Our target is T cell receptor beta variable 25-1, a variable segment of the receptor's beta chain. The site lies mostly on beta strands, where tyrosines and leucines mix with a few charged residues.

Here is the target: MTIRLLCYVGFYFLGAGLMEADIYQTPRYLVIGTGKKITLECSQTMGHDKMYWYQQDPGMELHLIHYSYGVNSTEKGDLSSESTVSRIRTEHFPLTLESARPSHTSQYLCASSE

And here is our starting binder, a nanobody: EVKLVESGGGLVQPGGSLRLSCAASGFTGEILATGWYRQTPGKQRDLVADIIPGGITRYGDSVKGRFTISRDNTKNTVYLQMNSLKPEDTAVYYCARLALRRRGSERYWGQGTQVTVSS

This is the structural model for those sequences.
């Protein structure tokens, strides 16, 4: 079995200050076997219409992979990824990979704006 | 017509401070990231610091605690306050911006400003 680390850094890491977090990513770290389904959660309570998923390999530039202008709006970014997103509710923008592969190892970041 | 202009680079002694500025003009649409990269000869550009949507700041490991990124939206300007400078911080510092376009995103770079930390 091959285990790969799929890491991400959540927003509003203020140490103990996560109590004022307005946007959350889970999980923070993920190690998962090849072929398994991955869901990365992103939630925000700010009522923002726009949400974004980025991918960043260590030492590399940030790349937009998905974005959304609101409920039922999903758009692909610069790099076609095997991932998909859904925007069923304003607060949530989950990212799904149906079958994990070593090439999916990266940092994934979620953000939102009005 | 899109333009990023860096300023504030120069020669400074170890332990010193510099403040870099990057003025932006000509941008339309959503800004997906704005910040600073640096490059030494023979190496790729490394992230120093950026600001992404939601006001979240991110820092490279080697500069955390010493550098602070900030922005002034009324002047469309981003700043890098660099404290406790070390010779290893010597590099060309580039302002960068990632902007949303209809066909994805587009990354823009300034001309670069030299920072040299030497006694």
């Amino acid at each position: 079995m091959t285990i790969r680390l799929l890491c991400y850094v959540g927003f509003y890491f203020l140490g103990a200050g996560l109590m004022e977090a307005d946007i959350y990513q889970t999980p923070r770290y993920l190690v998962i076997g090849t072929g398994k389904k991955i869901t990365l959660e992103c939630s925000q309570t700010m009522g923002h219409d726009k949400m974004y998923w980025y991918q960043q390999d260590p030492g590399m530039e940030l790349h937009l992979i998905h974005y959304s202008y609101g409920v039922n709006s999903t758009e692909k970014g610069d790099l076609s990824s095997e991932s998909t997103v859904s925007r069923i509710r304003t607060e949530h923008f989950p990212l799904t990979l149906e079958s994990a592969r070593p090439s999916h190892t990266s940092q994934y970041l979620c953000a939102s704006s009005e | 017509e899109v333009k990023l202009v860096e300023s504030g680079g120069g020669l400074v002694q170890p332990g010193g401070s510099l403040r870099l500025s990057c003025a932006a003009s000509g941008f339309t649409g959503e800004i997906l990231a704005t910040g600073w990269y640096r490059q030494t000869p023979g190496k790729q550009r490394d992230l120093v610091a950026d600001i992404i949507p939601g006001g979240i700041t991110r820092y490279g490991d080697s500069v955390k605690g010493r550098f602070t990124i900030s922005r002034d939206n009324t002047k469309n300007t981003v700043y890098l306050q660099m404290n406790s400078l070390k010779p290893e911080d010597t590099a060309v510092y580039y302002c960068a911006r990632l902007a949303l376009r209809r066909r994805g995103s587009e990354r823009y770079w300034g001309q670069g400003t030299q920072v040299t930390v030497s006694s």

All structures and binding effects here are predictions rather than measurements, so they may be mistaken. Numbering is sequential along each chain, not by an antibody scheme. Every mutation is made in the baseline, our best binder so far.

We begin with I56M in CDR2 and R103S in CDR3, where the old residues only graze target F11 and D78, respectively. Computed binding holds about level, and the baseline stays. M56 rests on target L109, but S103 has no steady partner and binder L32 stops packing against target Y54, so gains and losses may cancel.

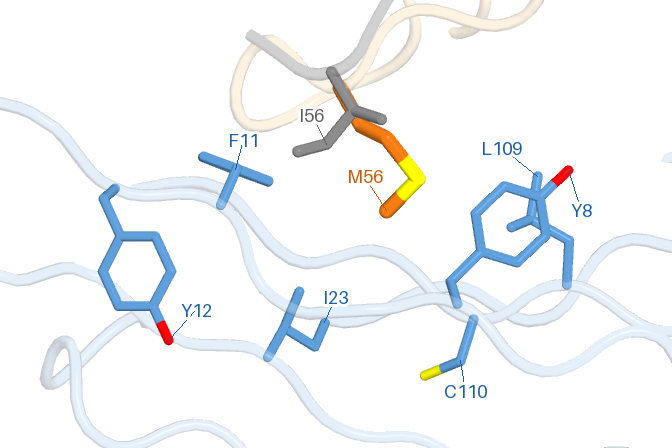
I56M near target F11 and L109, with the old side chain gray, the new orange and the target blue. In every panel, a dashed line is a polar contact in that particular model; some don't hold up in repeat predictions, and the text doesn't count them.

Next come G54L, R58N and R107K. G54 hydrogen-bonds to target S112, backbone to backbone; R58 contacts target Q56 and L62; R107 salt-bridges target E61 and bonds to the L62 backbone. Computed binding goes down. The binder shifts, with L54 on target F11 and N58 against target Q56, G59 and M60. K107 keeps only the salt bridge, perhaps because lysine lacks arginine's broad hydrogen-bonding group.

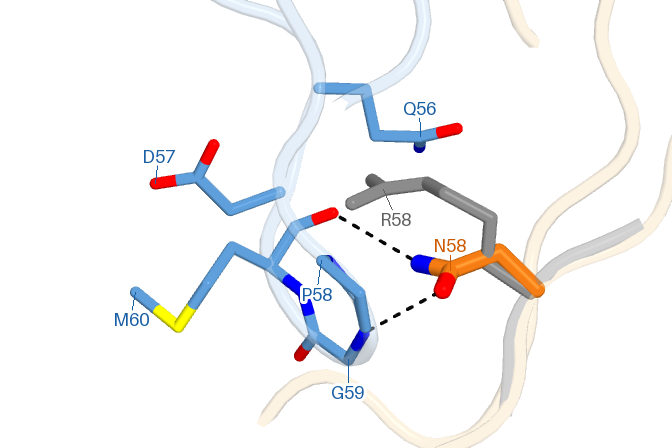
R58N near target Q56, G59 and M60, with the old binder laid onto the new pose.

Now consider P53I and R58Y in CDR2. The proline sits against target Y52 and A111, and the arginine hydrogen-bonds to target Q56. The pair is expected to hurt badly. No reliable binding arrangement emerges, though losing proline's rigidity and arginine's reach together could unsettle the loop.

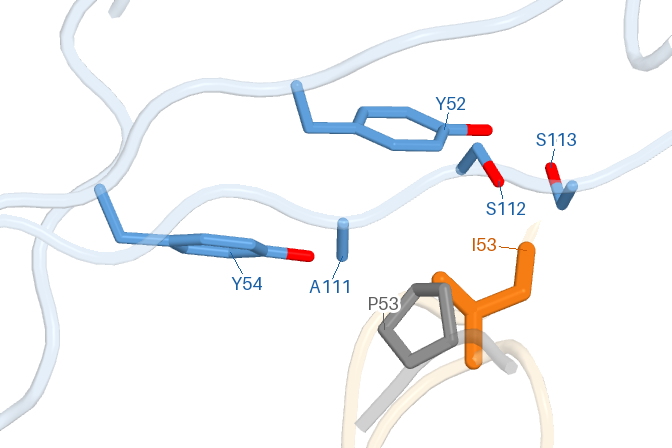
P53I laid onto the baseline pose, near target Y52 and A111.

E30V, R58W and R101L replace CDR1's salt bridge to target K50, the arginine at target Q56, and a CDR3 residue brushing target Y67. The modelled interface deteriorates sharply, leaving the binder's position uncertain. Hydrophobic groups may be poor substitutes beside these polar partners.

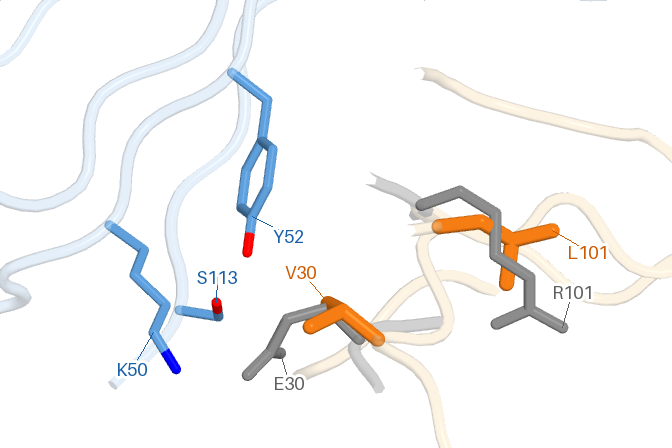
E30V and R101L on the baseline pose, with target K50 and Y52.

What about R58G, R103Q and R107Y? These arginines respectively bond to target Q56, skim target D78 and pair with target E61. Computed binding drops steeply. The new contacts cannot be trusted, but removing positive charge near acidic residues is a plausible cost.

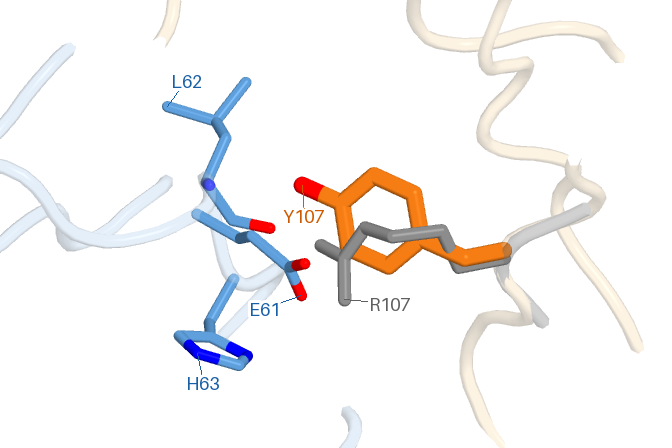
R107Y on the baseline pose, beside target E61, L62 and H63.

E30S and R101W revisit the glutamate paired with target K50 and the arginine near target Y67. This is expected to hurt greatly, and the binder finds no convincing placement. Serine may be too short for polar contacts here, or tryptophan too bulky.

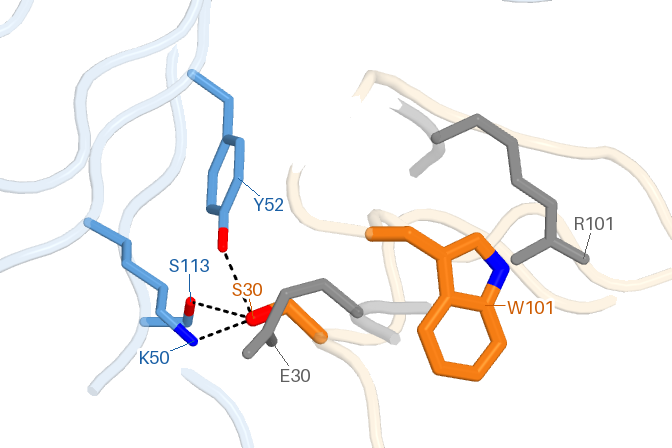
E30S and R101W, with target K50, Y52 and S113.

With A33I and P53Y, we enlarge an alanine that grazes target L62 and the proline against target Y52 and A111. Computed binding falls a long way. Crowding is possible, although there is no dependable structure to confirm it.

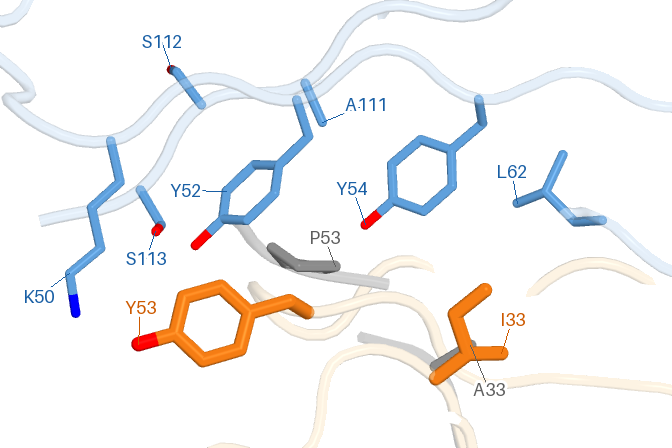
P53Y and A33I, with target Y52, L62 and A111.

P53L, L100I and S105H alter that proline again, plus a CDR3 leucine on target Y67 and Y69 and a serine hydrogen-bonded to target D78. The modelled interface deteriorates severely. Its geometry is unresolved, but losing a small hydroxyl beside the aspartate might contribute.

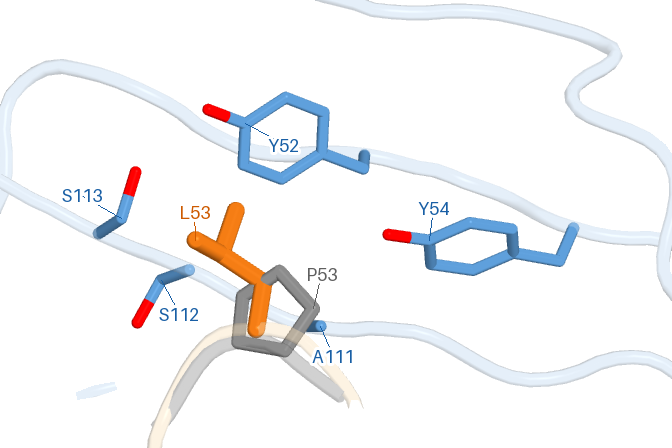
P53L on the baseline pose, near target Y52 and A111.

Take L32E, G54M and R58W. L32 nestles among target Y52, Y54 and L64, while G54 and R58 bond to target S112 and Q56. We see a large fall in computed binding, with no settled pose. Burying a charge in that hydrophobic patch is one likely penalty.

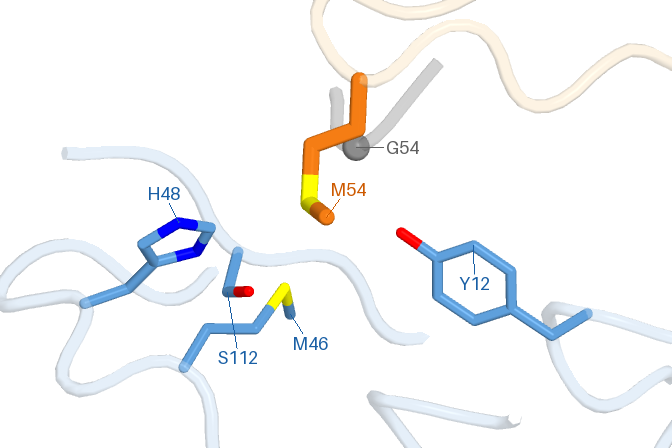
G54M on the baseline pose, near target H48 and S112.

P53L, G54A and R58N all fall in CDR2, at its contacts with target Y52, S112 and Q56. Computed binding is essentially unchanged, so we keep the baseline. In a different pose, L53 meets target F11, A54 has no stable contact, and N58 bonds to the backbone of target G59 and M60. These new contacts may offset the lost ones.

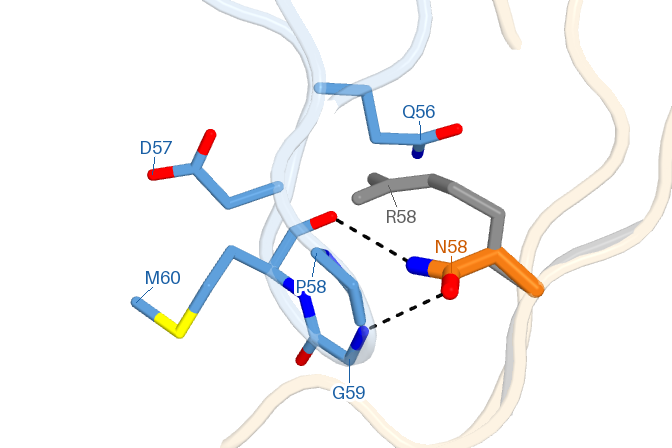
R58N beside target Q56, G59 and M60, with the old binder superimposed on the new pose.

Now we try T34Q and S105T. T34, in CDR1, has no lasting target contact; S105 bonds to target D78. The modelled interface improves, and this variant becomes the baseline. T105 still bonds to target D78 and packs against it and target L64, while Q34 remains without a partner. Binder R107 gains a bond to target H63, and binder E30 trades target K50 for Y52 and Y69. Threonine's extra methyl plausibly helps, but neither mutation is tested alone.

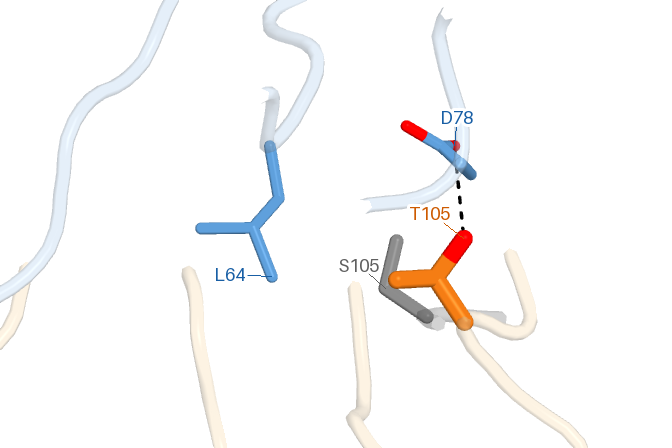
S105T with target L64 and D78.

From there, L32F, I56L and R107K change the leucine on target Y52 and L64, an isoleucine skimming target G10 and I23, and the arginine spanning target E61 to H63. Together they are expected to hurt considerably. No clear pose results; phenylalanine may fit poorly, and lysine may not sustain arginine's bonds.

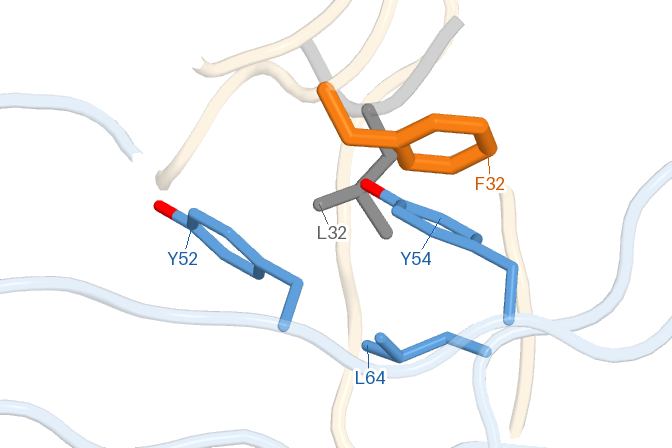
L32F among target Y52, Y54 and L64.

In the variant with I52L, P53W and R107Q, the outgoing residues touch target A111, Y52 and E61 to H63, respectively. Computed binding plunges. Without a trustworthy arrangement, we can only suspect tryptophan's bulk or the missing positive charge.

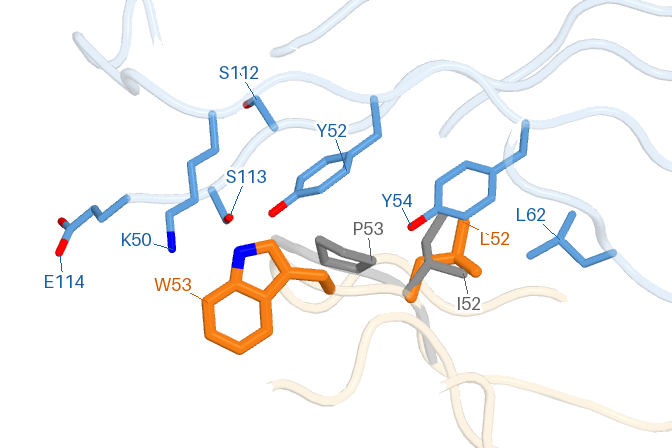
P53W and I52L on the baseline pose, with target Y52, Y54 and L62.

E30N, L32G and R107H replace the glutamate bonded to target Y52 and Y69, the leucine against target Y52 and L64, and the arginine at target E61. Here the modelled interface deteriorates drastically, and its contacts are uncertain. Glycine offers no side chain for packing, and mostly neutral histidine probably pairs less well with glutamate.

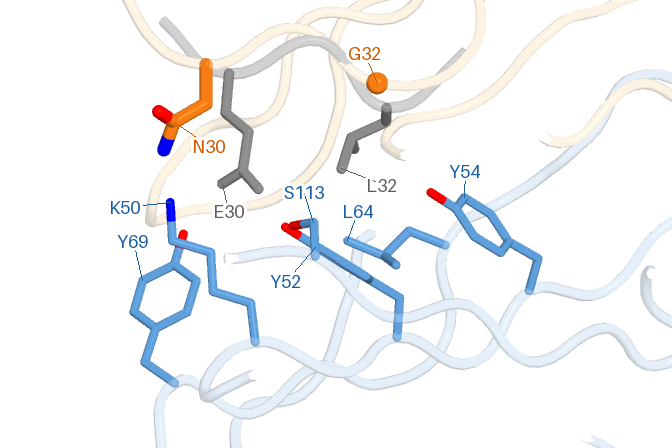
E30N and L32G on the baseline pose, with target Y52, L64 and Y69.

Consider A33S, I52L and L98F. A33 brushes target L62, I52 rests on target A111, and L98, in CDR3, hardly reaches target L62 and L64. Computed binding goes up, and all three mutations join the baseline. L52 and F98 now press against target L62, F98 also meets target H63, and S33 stays peripheral. Binder E30 regains its salt bridge to target K50 and binder I56 picks up target A111, although binder W109 leaves target E61. Fuller packing around target L62 may explain the gain, but we cannot credit any single mutation.

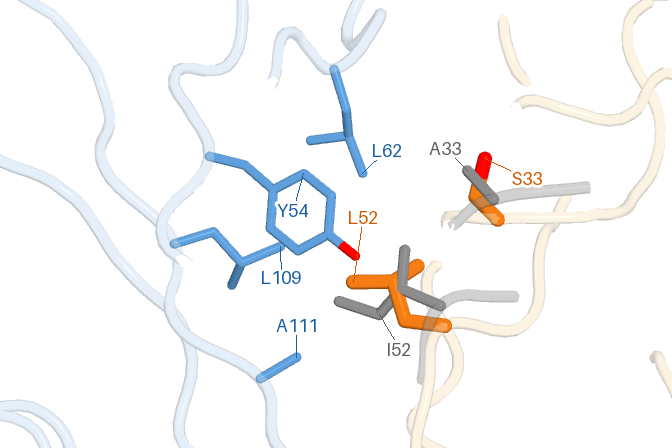
I52L and A33S, with target Y54, L62 and A111.

G54Y, I56V and R58S act on the glycine bonded to target S112, the isoleucine on target L14 and A111, and the arginine contacting target Q56, M60 and L62. This combination is expected to hurt a great deal. The binder cannot be placed reliably, perhaps because several CDR2 contacts are disturbed at once.

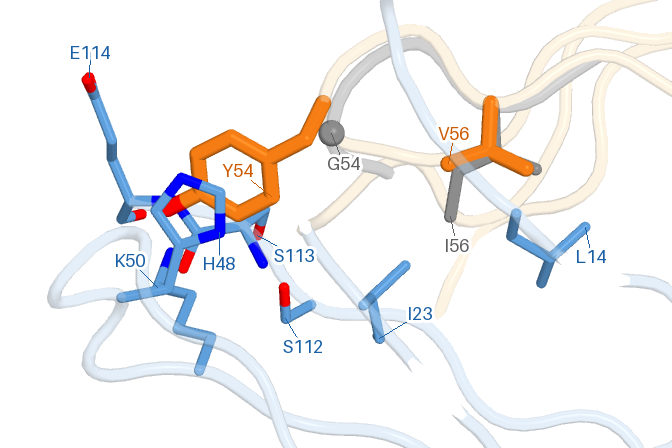
G54Y and I56V on the baseline pose, with target L14, I23 and S112.

The best design overall therefore carries A33S, T34Q, I52L, L98F and S105T. Its computed binding is far better than the starting binder's, and its interface is confidently modelled.

Here is its sequence: EVKLVESGGGLVQPGGSLRLSCAASGFTGEILSQGWYRQTPGKQRDLVADILPGGITRYGDSVKGRFTISRDNTKNTVYLQMNSLKPEDTAVYYCARFALRRRGTERYWGQGTQVTVSS

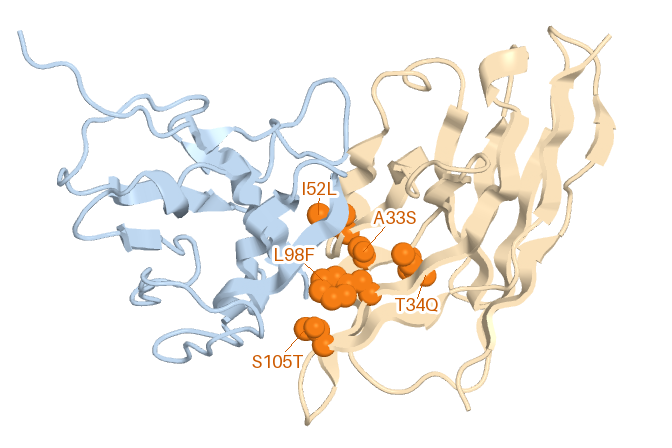
The final complex, with the target pale blue, the binder pale orange and the mutated side chains as orange spheres.

So what does this target want? The predictions favor hydrophobic packing across its strands: binder L32 on target Y52 and L64, binder L52 and F98 around target L62, binder I56 on target L14 and A111, and binder L100 on target L64 and Y67.

Around that packing, they favor matched polar groups. Binder E30 faces target K50 and nearby tyrosines, binder R58 reaches target Q56, binder T105 offers a hydroxyl to target D78, and binder R107 spans target E61 to H63. In CDR2, compact P53 and G54 suit target Y52 and the S112 backbone, although one rearranged variant does about as well as the start without them or R58.

The predictions argue against aromatics at binder positions 53, 54 and 58, and against replacing binder E30, L32 or R107, with the caution that these mutations always come in combinations. What they favor is keeping those contacts while adding modest hydrophobic bulk toward target L62 and L64.